Designing a minibinder for pyruvate synthase subunit PorC

An arginine sits in a loop of pyruvate synthase subunit PorC, our target, near a strand and a helix that both carry aromatic side chains. We are comparing variants of a 64-residue minibinder at this site. Every structure and binding outcome here is computed, and none is measured.

The target sequence is: MIEIRFHGRGGQGAVTAAEILAKAAFYDGKYSQAFPFFGVERRGAPVLAFVRIDNKPIRIRYQVYKPNYVIVLDDKLVESVDVFKGLHEPAVVVINSKNEIKKEGVKIYSVDATNIALETLGSPIVNTAMLGAFVGATKIIKLDSLIKAIKNSFKDKIGEKNAKAAVKGYESVVG

The starting binder is: RIWDIIIYNNGGMMRIKTIVTDEQGNESFKVDIVPLSALKEVIDLILESVEPGDTVSIREAKEQ

Folding the sequences together gives this model.
Amino acid sequence: MIEIRFHGRGGQGAVTAAEILAKAAFYDGKYSQAFPFFGVERRGAPVLAFVRIDNKPIRIRYQVYKPNYVIVLDDKLVESVDVFKGLHEPAVVVINSKNEIKKEGVKIYSVDATNIALETLGSPIVNTAMLGAFVGATKIIKLDSLIKAIKNSFKDKIGEKNAKAAVKGYESVVG
Amino acid sequence: RIWDIIIYNNGGMMRIKTIVTDEQGNESFKVDIVPLSALKEVIDLILESVEPGDTVSIREAKEQ
Repeated sequence: MIEIRFHGRGGQGAVTAAEILAKAAFYDGKYSQAFPFFGVERRGAPVLAFVRIDNKPIRIRYQVYKPNYVIVLDDKLVESVDVFKGLHEPAVVVINSKNEIKKEGVKIYSVDATNIALETLGSPIVNTAMLGAFVGATKIIKLDSLIKAIKNSFKDKIGEKNAKAAVKGYESVVG
Repeated sequence: RIWDIIIYNNGGMMRIKTIVTDEQGNESFKVDIVPLSALKEVIDLILESVEPGDTVSIREAKEQ
């Protein structure tokens, strides 16, 4: 079983990103589960979302405490949230940041996903660029499956732009 | 206790949204994405997780 934690702020669409990734897992022939943490909902507050992926139906329904992977939508969250908490092997983090970030025992991919989103979408919605970077970094899901999930979630021109954002995110980490 | 089961076959992809409201009014949800062939097994797993006093809604996840 693979467990993934998203860190975002209210309004950044962390739950939407988790649902798109769960759809991508389905297109890869896997079972998936996506959910938010509904702890305290405040404007600008840290928000969590989760994805589980497995080759068999997912029986557990409790919180993700030991994620294999973490996706951070806003690098300023590192100042107020331990984004590495409970991180478990292979311990890969993908973070929206212009800056290189290092943590002993953790492989961290920094991606300027805000810039990618501005170029492709005309707005700073980083979800699909970050998902592209995530699948590029980890290879747990095929890029084609992610693109199918994006086009299932967003129609027409918006879907095409979001698919382009994901491709650029992917290319930024694979080369 | 109220439950609502609405199923939509989207080309074999089942997006099952489970909404749980506890006695205090706290709401949580999860979306399971499974093939149609696993639908019954997943619904059984969801029902096994329901606690006394919970209100549960199980439905197809809304299109965005």

The binder's third strand pairs with the target's backbone at S32 and A34, while its first helix lies along the target loop holding that arginine, R61. Each round makes changes to the incumbent, the best binder so far.

Should M13G, V31R and D32I together bind worse than the start? Yes, far worse by prediction, with no reliable pose. Binder M13 had rested on target F26, V31 had paired with the target's backbone, and D32 had bonded to target Q33 and R61. Glycine removes a packing surface and isoleucine a charge, but we cannot apportion the blame.

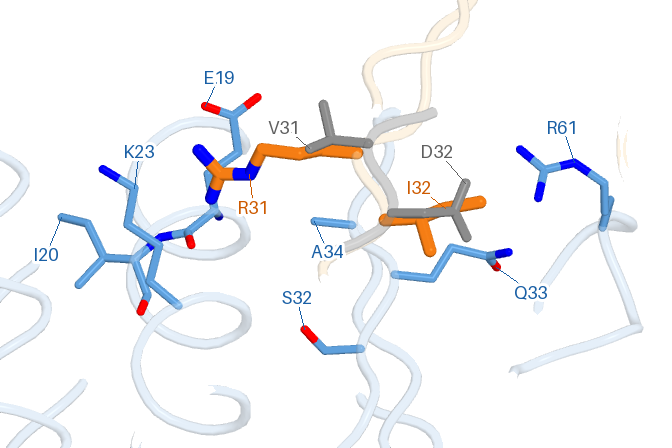
V31R and D32I are laid onto the earlier pose near target Q33, A34 and R61, with old side chains gray, new ones orange and target residues blue. Throughout, dashed lines are the polar contacts of just the one model drawn; the text goes by what most predictions agree on, which may be fewer bonds.

What do F29W, D32L and E63A do to binding? Predicted binding strengthens, and this becomes the incumbent. On the third strand, tryptophan keeps target P36 and trades F38 for V15, while leucine gives up aspartate's polar bonds to lean on target I60. Loop residue E63 had only grazed the target. Binder M13 also gains target K23 and Y27, so no single change can claim the credit.

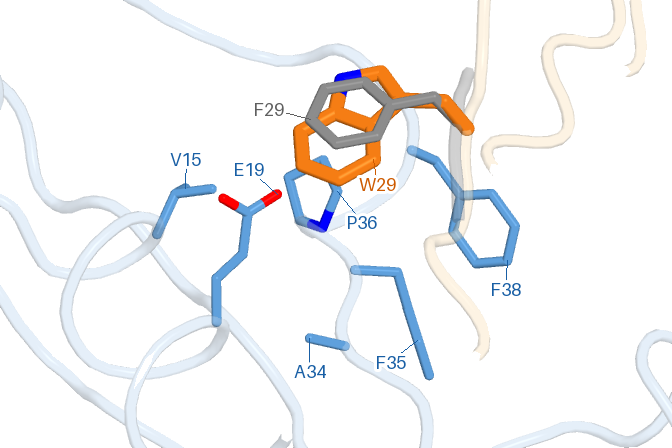
F29W is shown beside target V15, P36 and F38.

Is it true that K30L, V34T and A38F would favor binding? False; they are predicted to disfavor it heavily, and no dependable pose emerges. Binder K30 had lain against target F35 and I60, while V34 and A38 shared target Y31. A polar threonine and a bulky ring might disturb the fit around that tyrosine.

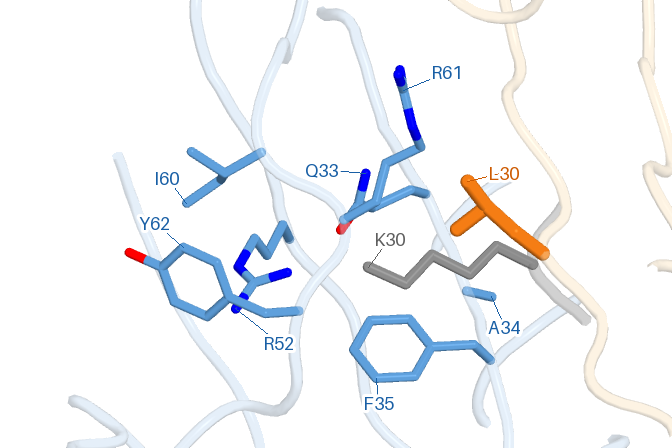
K30L appears with target F35, R52 and I60.

Would W29P alone bind worse than the incumbent? Yes, the prediction is far worse, and the binder cannot be placed with confidence. Tryptophan had covered target V15 and P36. Proline offers less surface and lacks a backbone amide hydrogen, which this particular incumbent may be unable to afford.

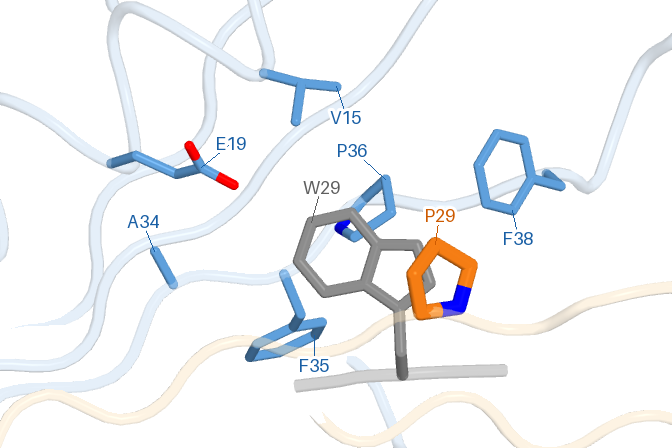
W29P is shown near target V15 and P36.

How does V42Q affect binding? Predicted strength is about the same, so the incumbent stays. Valine in the binder's helix had rested on target P57, whereas glutamine only skims P57 and I58. Elsewhere, new packing may offset a lost salt bridge between binder R15 and target E19.

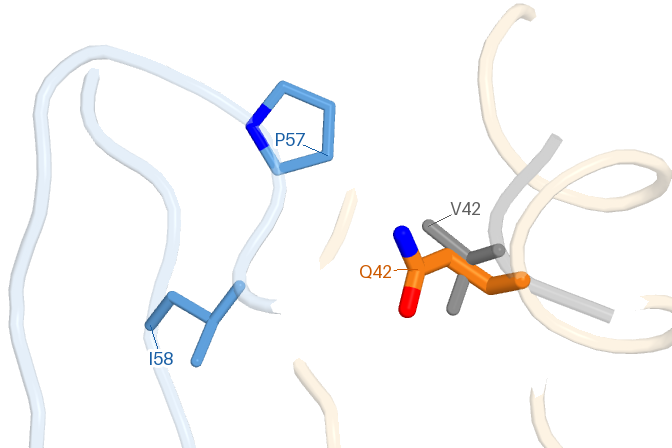
V42Q sits beside target P57 and I58.

Would M13F, S28W and V42Y favor binding? No, they are expected to hurt it greatly, leaving the pose uncertain. Binder M13 had fitted against target K23, F26 and Y27, S28 had brushed target F38, and V42 had met target P57. Three larger, rigid side chains may crowd the interface.

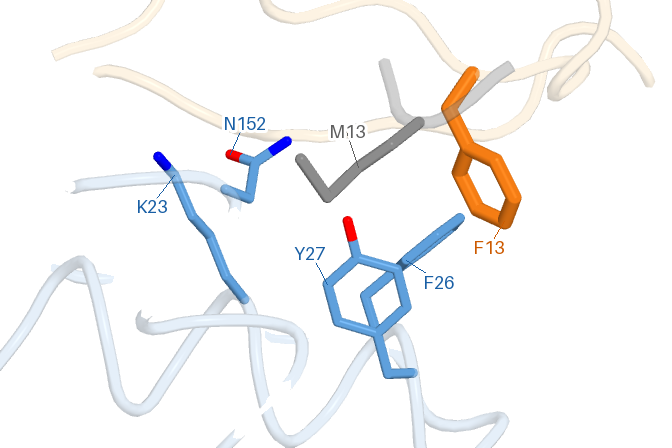
M13F is laid onto the earlier pose near target K23, F26 and Y27.

Should we expect worse binding from I7L, W29I and S49D? Yes, far worse in the prediction, with no trustworthy pose. Binder I7 had no lasting target contact and S49 hardly reached target I60. Removing the tryptophan from target V15 and P36 is the natural suspect, though effects on the binder's fold remain possible.

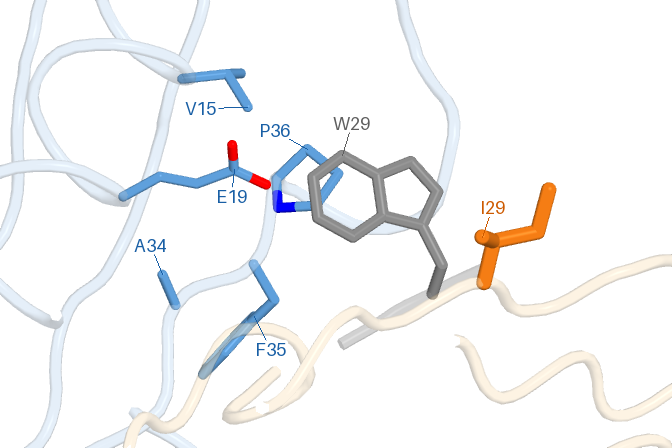
W29I is overlaid on the earlier pose beside target V15 and P36.

What is the impact of K30I, V42Q and L45I? Predicted binding rises sharply, and all three pass into a new incumbent. Lysine had sat near the like charge of target R52; isoleucine, well suited to strands, removes that charge and lies against target Q33, F35 and R61. Glutamine now hydrogen bonds to the backbone of target I58, and binder I45 keeps the contact with target R59. Since V42Q alone made little difference, the gain probably needs at least one of its companions.

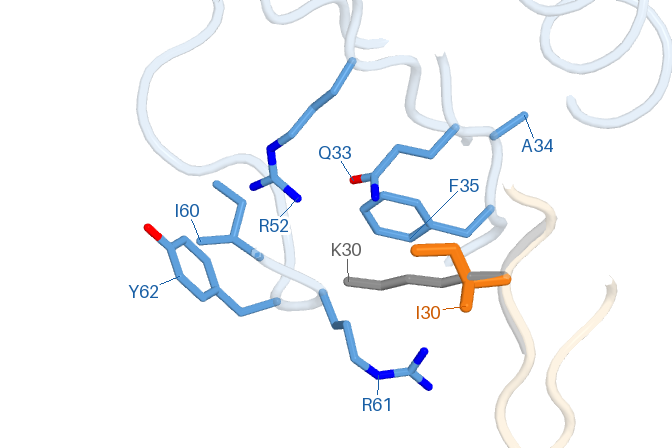
K30I is shown among target Q33, F35, R52 and R61.

Is it true that M13Y, V20T and P35L would help? False; modelled binding is much poorer, and the pose is unresolved. Binder M13 and P35 had both touched target F26, with the proline also on target Y31, while V20 was peripheral. Bulkier replacements may spoil the fit around those rings.

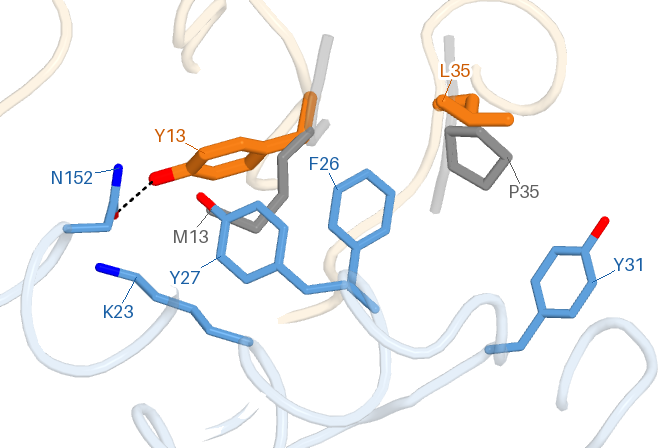
M13Y and P35L appear with target F26, Y27 and Y31.

Should I33N bind worse than the incumbent? Yes, far worse by prediction. Isoleucine had reached from the third strand to A22, K23 and F26 on the target's helix. Asparagine retains only F26 of these, although it keeps the backbone pairing with target S32 and adds a hydrogen bond there. That bond apparently cannot repay the lost hydrophobic packing.

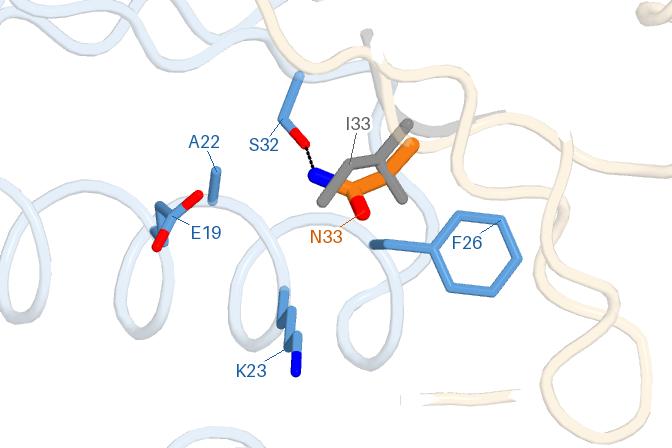
I33N faces target A22, K23, F26 and S32.

What happens with G12S, V34I and Q42F? Predicted binding falls steeply, with no credible pose. Binder G12, in a loop, had grazed target F26, and V34 had touched target Y31. Phenylalanine cannot make glutamine's hydrogen bond to target I58, but either of the other changes could matter too.

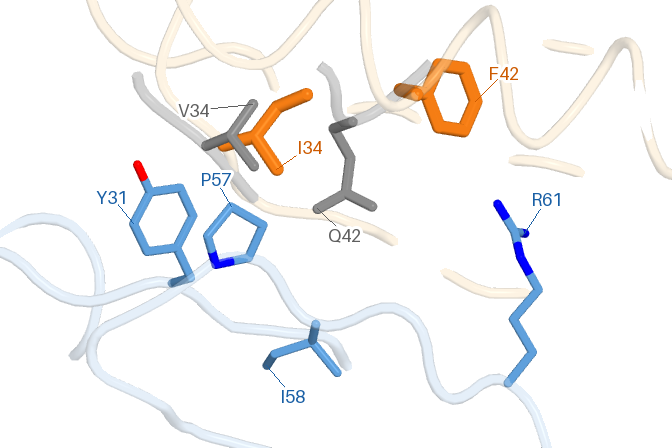
Q42F and V34I are shown with target Y31, P57 and I58.

Would M14I, W29P and E51K favor binding? No, predicted binding is about level, and the incumbent stays. Binder positions 14 and 51 make no persistent target contact. Proline still touches target P36, and binder S49 gains a hydrogen bond to target R61. The same proline was very costly earlier, so its effect seems to depend on the rest of the binder.

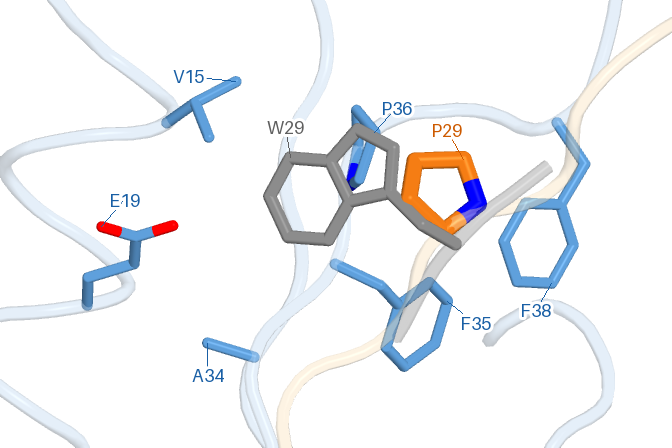
W29P appears beside target F35, P36 and F38.

Should T18E, V34Y and I45N bind worse? Yes, predicted binding is worse. Yet glutamate forms a salt bridge with target R61, tyrosine adds target P57 and I58, and asparagine hydrogen bonds to target R59. Meanwhile binder A38 leaves target Y31, and Q42 loses its bond to target I58. Perhaps the new contacts come at the expense of the helix's seating.

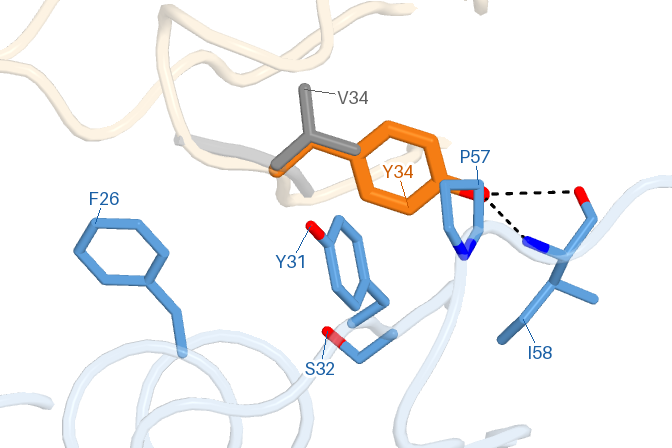
V34Y is shown near target Y31, P57 and I58.

How do T18V, I30Q and E41R affect binding? Computed strength drops greatly, and no pose is convincing. Binder T18 and E41 had made only glancing contact, whereas I30 had lain on target Q33, F35 and R61. Glutamine may suit that patch poorly, and the arginine adds positive charge near an already basic target loop.

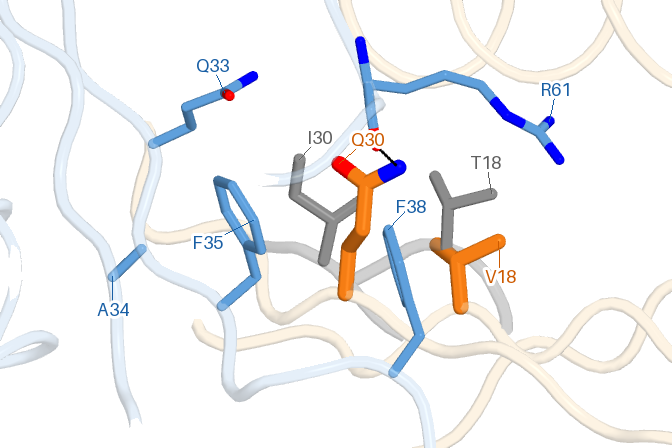
I30Q and T18V appear with target Q33, F35 and R61.

Is it true that L32D would favor binding? True, the prediction improves, and this becomes the incumbent. Leucine had simply rested on target Q33; the restored aspartate hydrogen bonds to it and forms a salt bridge with target R61. This isolated change suggests that a short acid suits the spot, and that the second round succeeded despite its leucine.

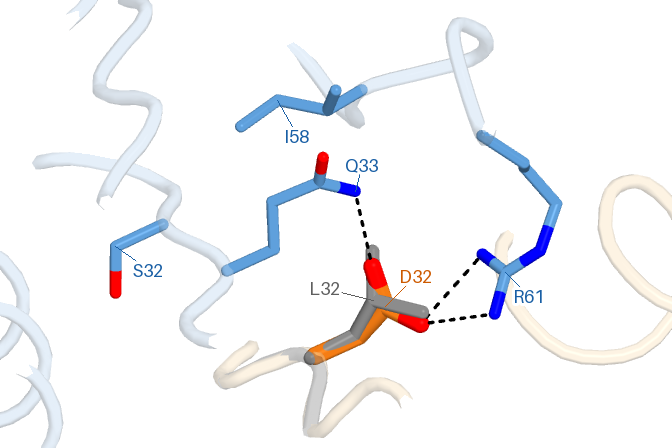
L32D is shown beside target Q33 and R61.

Would I30W, D32Y and I45E bind worse than the incumbent? Yes, far worse as modelled. Tryptophan keeps much of isoleucine's packing but loses target F38, and glutamate still lies on target R59. Tyrosine retains a hydrogen bond to target Q33 but forfeits the salt bridge to R61, a plausible part of the cost.

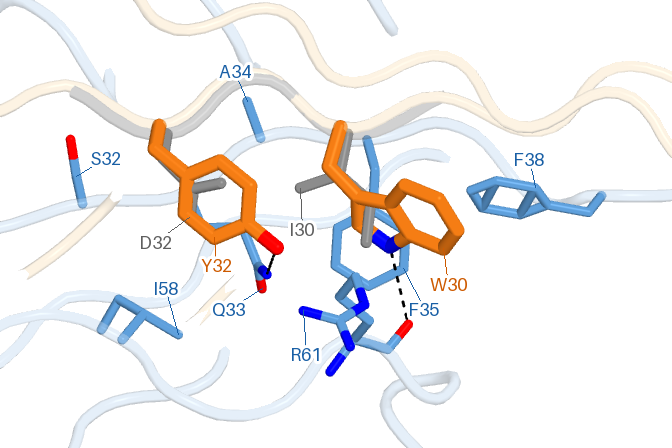
I30W and D32Y appear among target Q33, F35, F38 and R61.

What is the effect of I30E, D32E and S49E? Predicted binding weakens. Binder E30 and E49 both form salt bridges with target R61, but the lengthened acid at binder position 32 loses its own, and position 30 lets go of target Q33 and F38. Extra acids seem a poor substitute for one well placed beside hydrophobic packing.

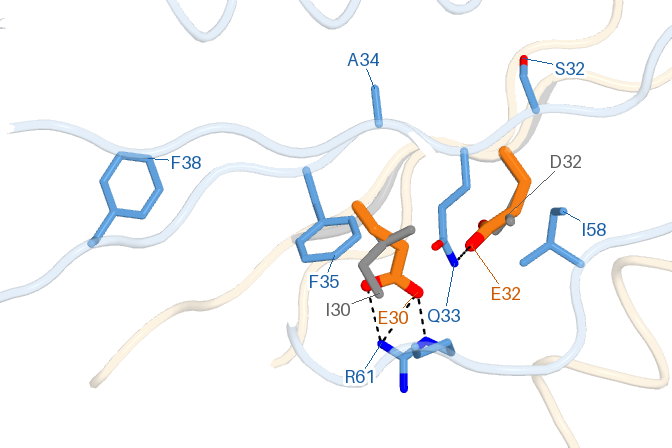
I30E and D32E are shown with target Q33, F35 and R61.

Would G12R, R15Y and I45E favor binding? No, they are predicted to disfavor it strongly. Binder position 12 still only brushes target F26. Tyrosine replaces a salt bridge to target E19 with a hydrogen bond, and binder M13 loses target Y27. Binder E45 gains a salt bridge to target R59 as E48 loses one, so that exchange may bring little.

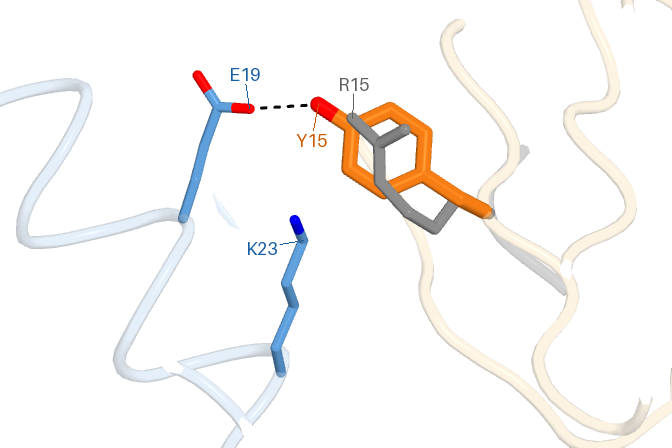
R15Y sits beside target E19 and K23.

The best design overall is the incumbent produced by L32D. It carries F29W, K30I, V42Q, L45I and E63A, has a confidently modelled interface, and is predicted to bind far better than the start.

Its sequence is: RIWDIIIYNNGGMMRIKTIVTDEQGNESWIVDIVPLSALKEQIDIILESVEPGDTVSIREAKAQ

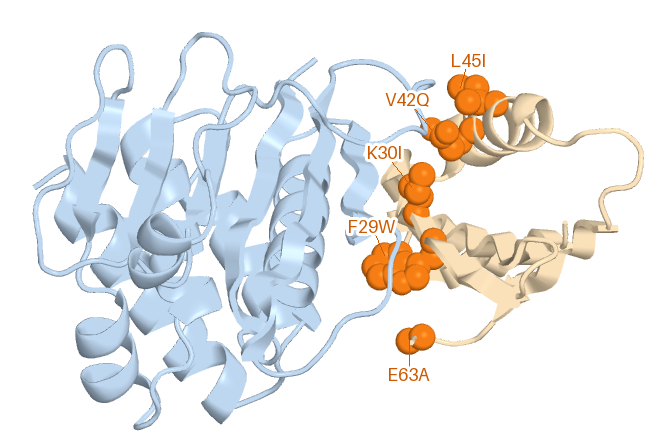
The whole complex shows the target in pale blue and the binder in pale orange, with side chains that differ from the start as orange spheres.

So what does this target want from a binder? The predictions favor a strand that pairs with target S32 and A34 through binder positions 33 and 31. Single changes support a hydrophobic isoleucine at 33, against the target's helix, and an aspartate at 32, reaching target Q33 and R61. Tryptophan at binder position 29 covers target V15 and P36, though its importance varies with the background.

With less certainty, since these changes came in groups, the predictions favor isoleucine at binder position 30 and modest nonpolar side chains at 13, 34, 35 and 38 around target F26 and Y31. They also favor binder Q42 bonding to the target's backbone, I45 against target R59, and R15 and E48 opposite target E19 and R59. They discourage crowding the aromatic patch, making the strand's hydrophobic contacts polar, and adding salt bridges or hydrogen bonds at the price of existing packing.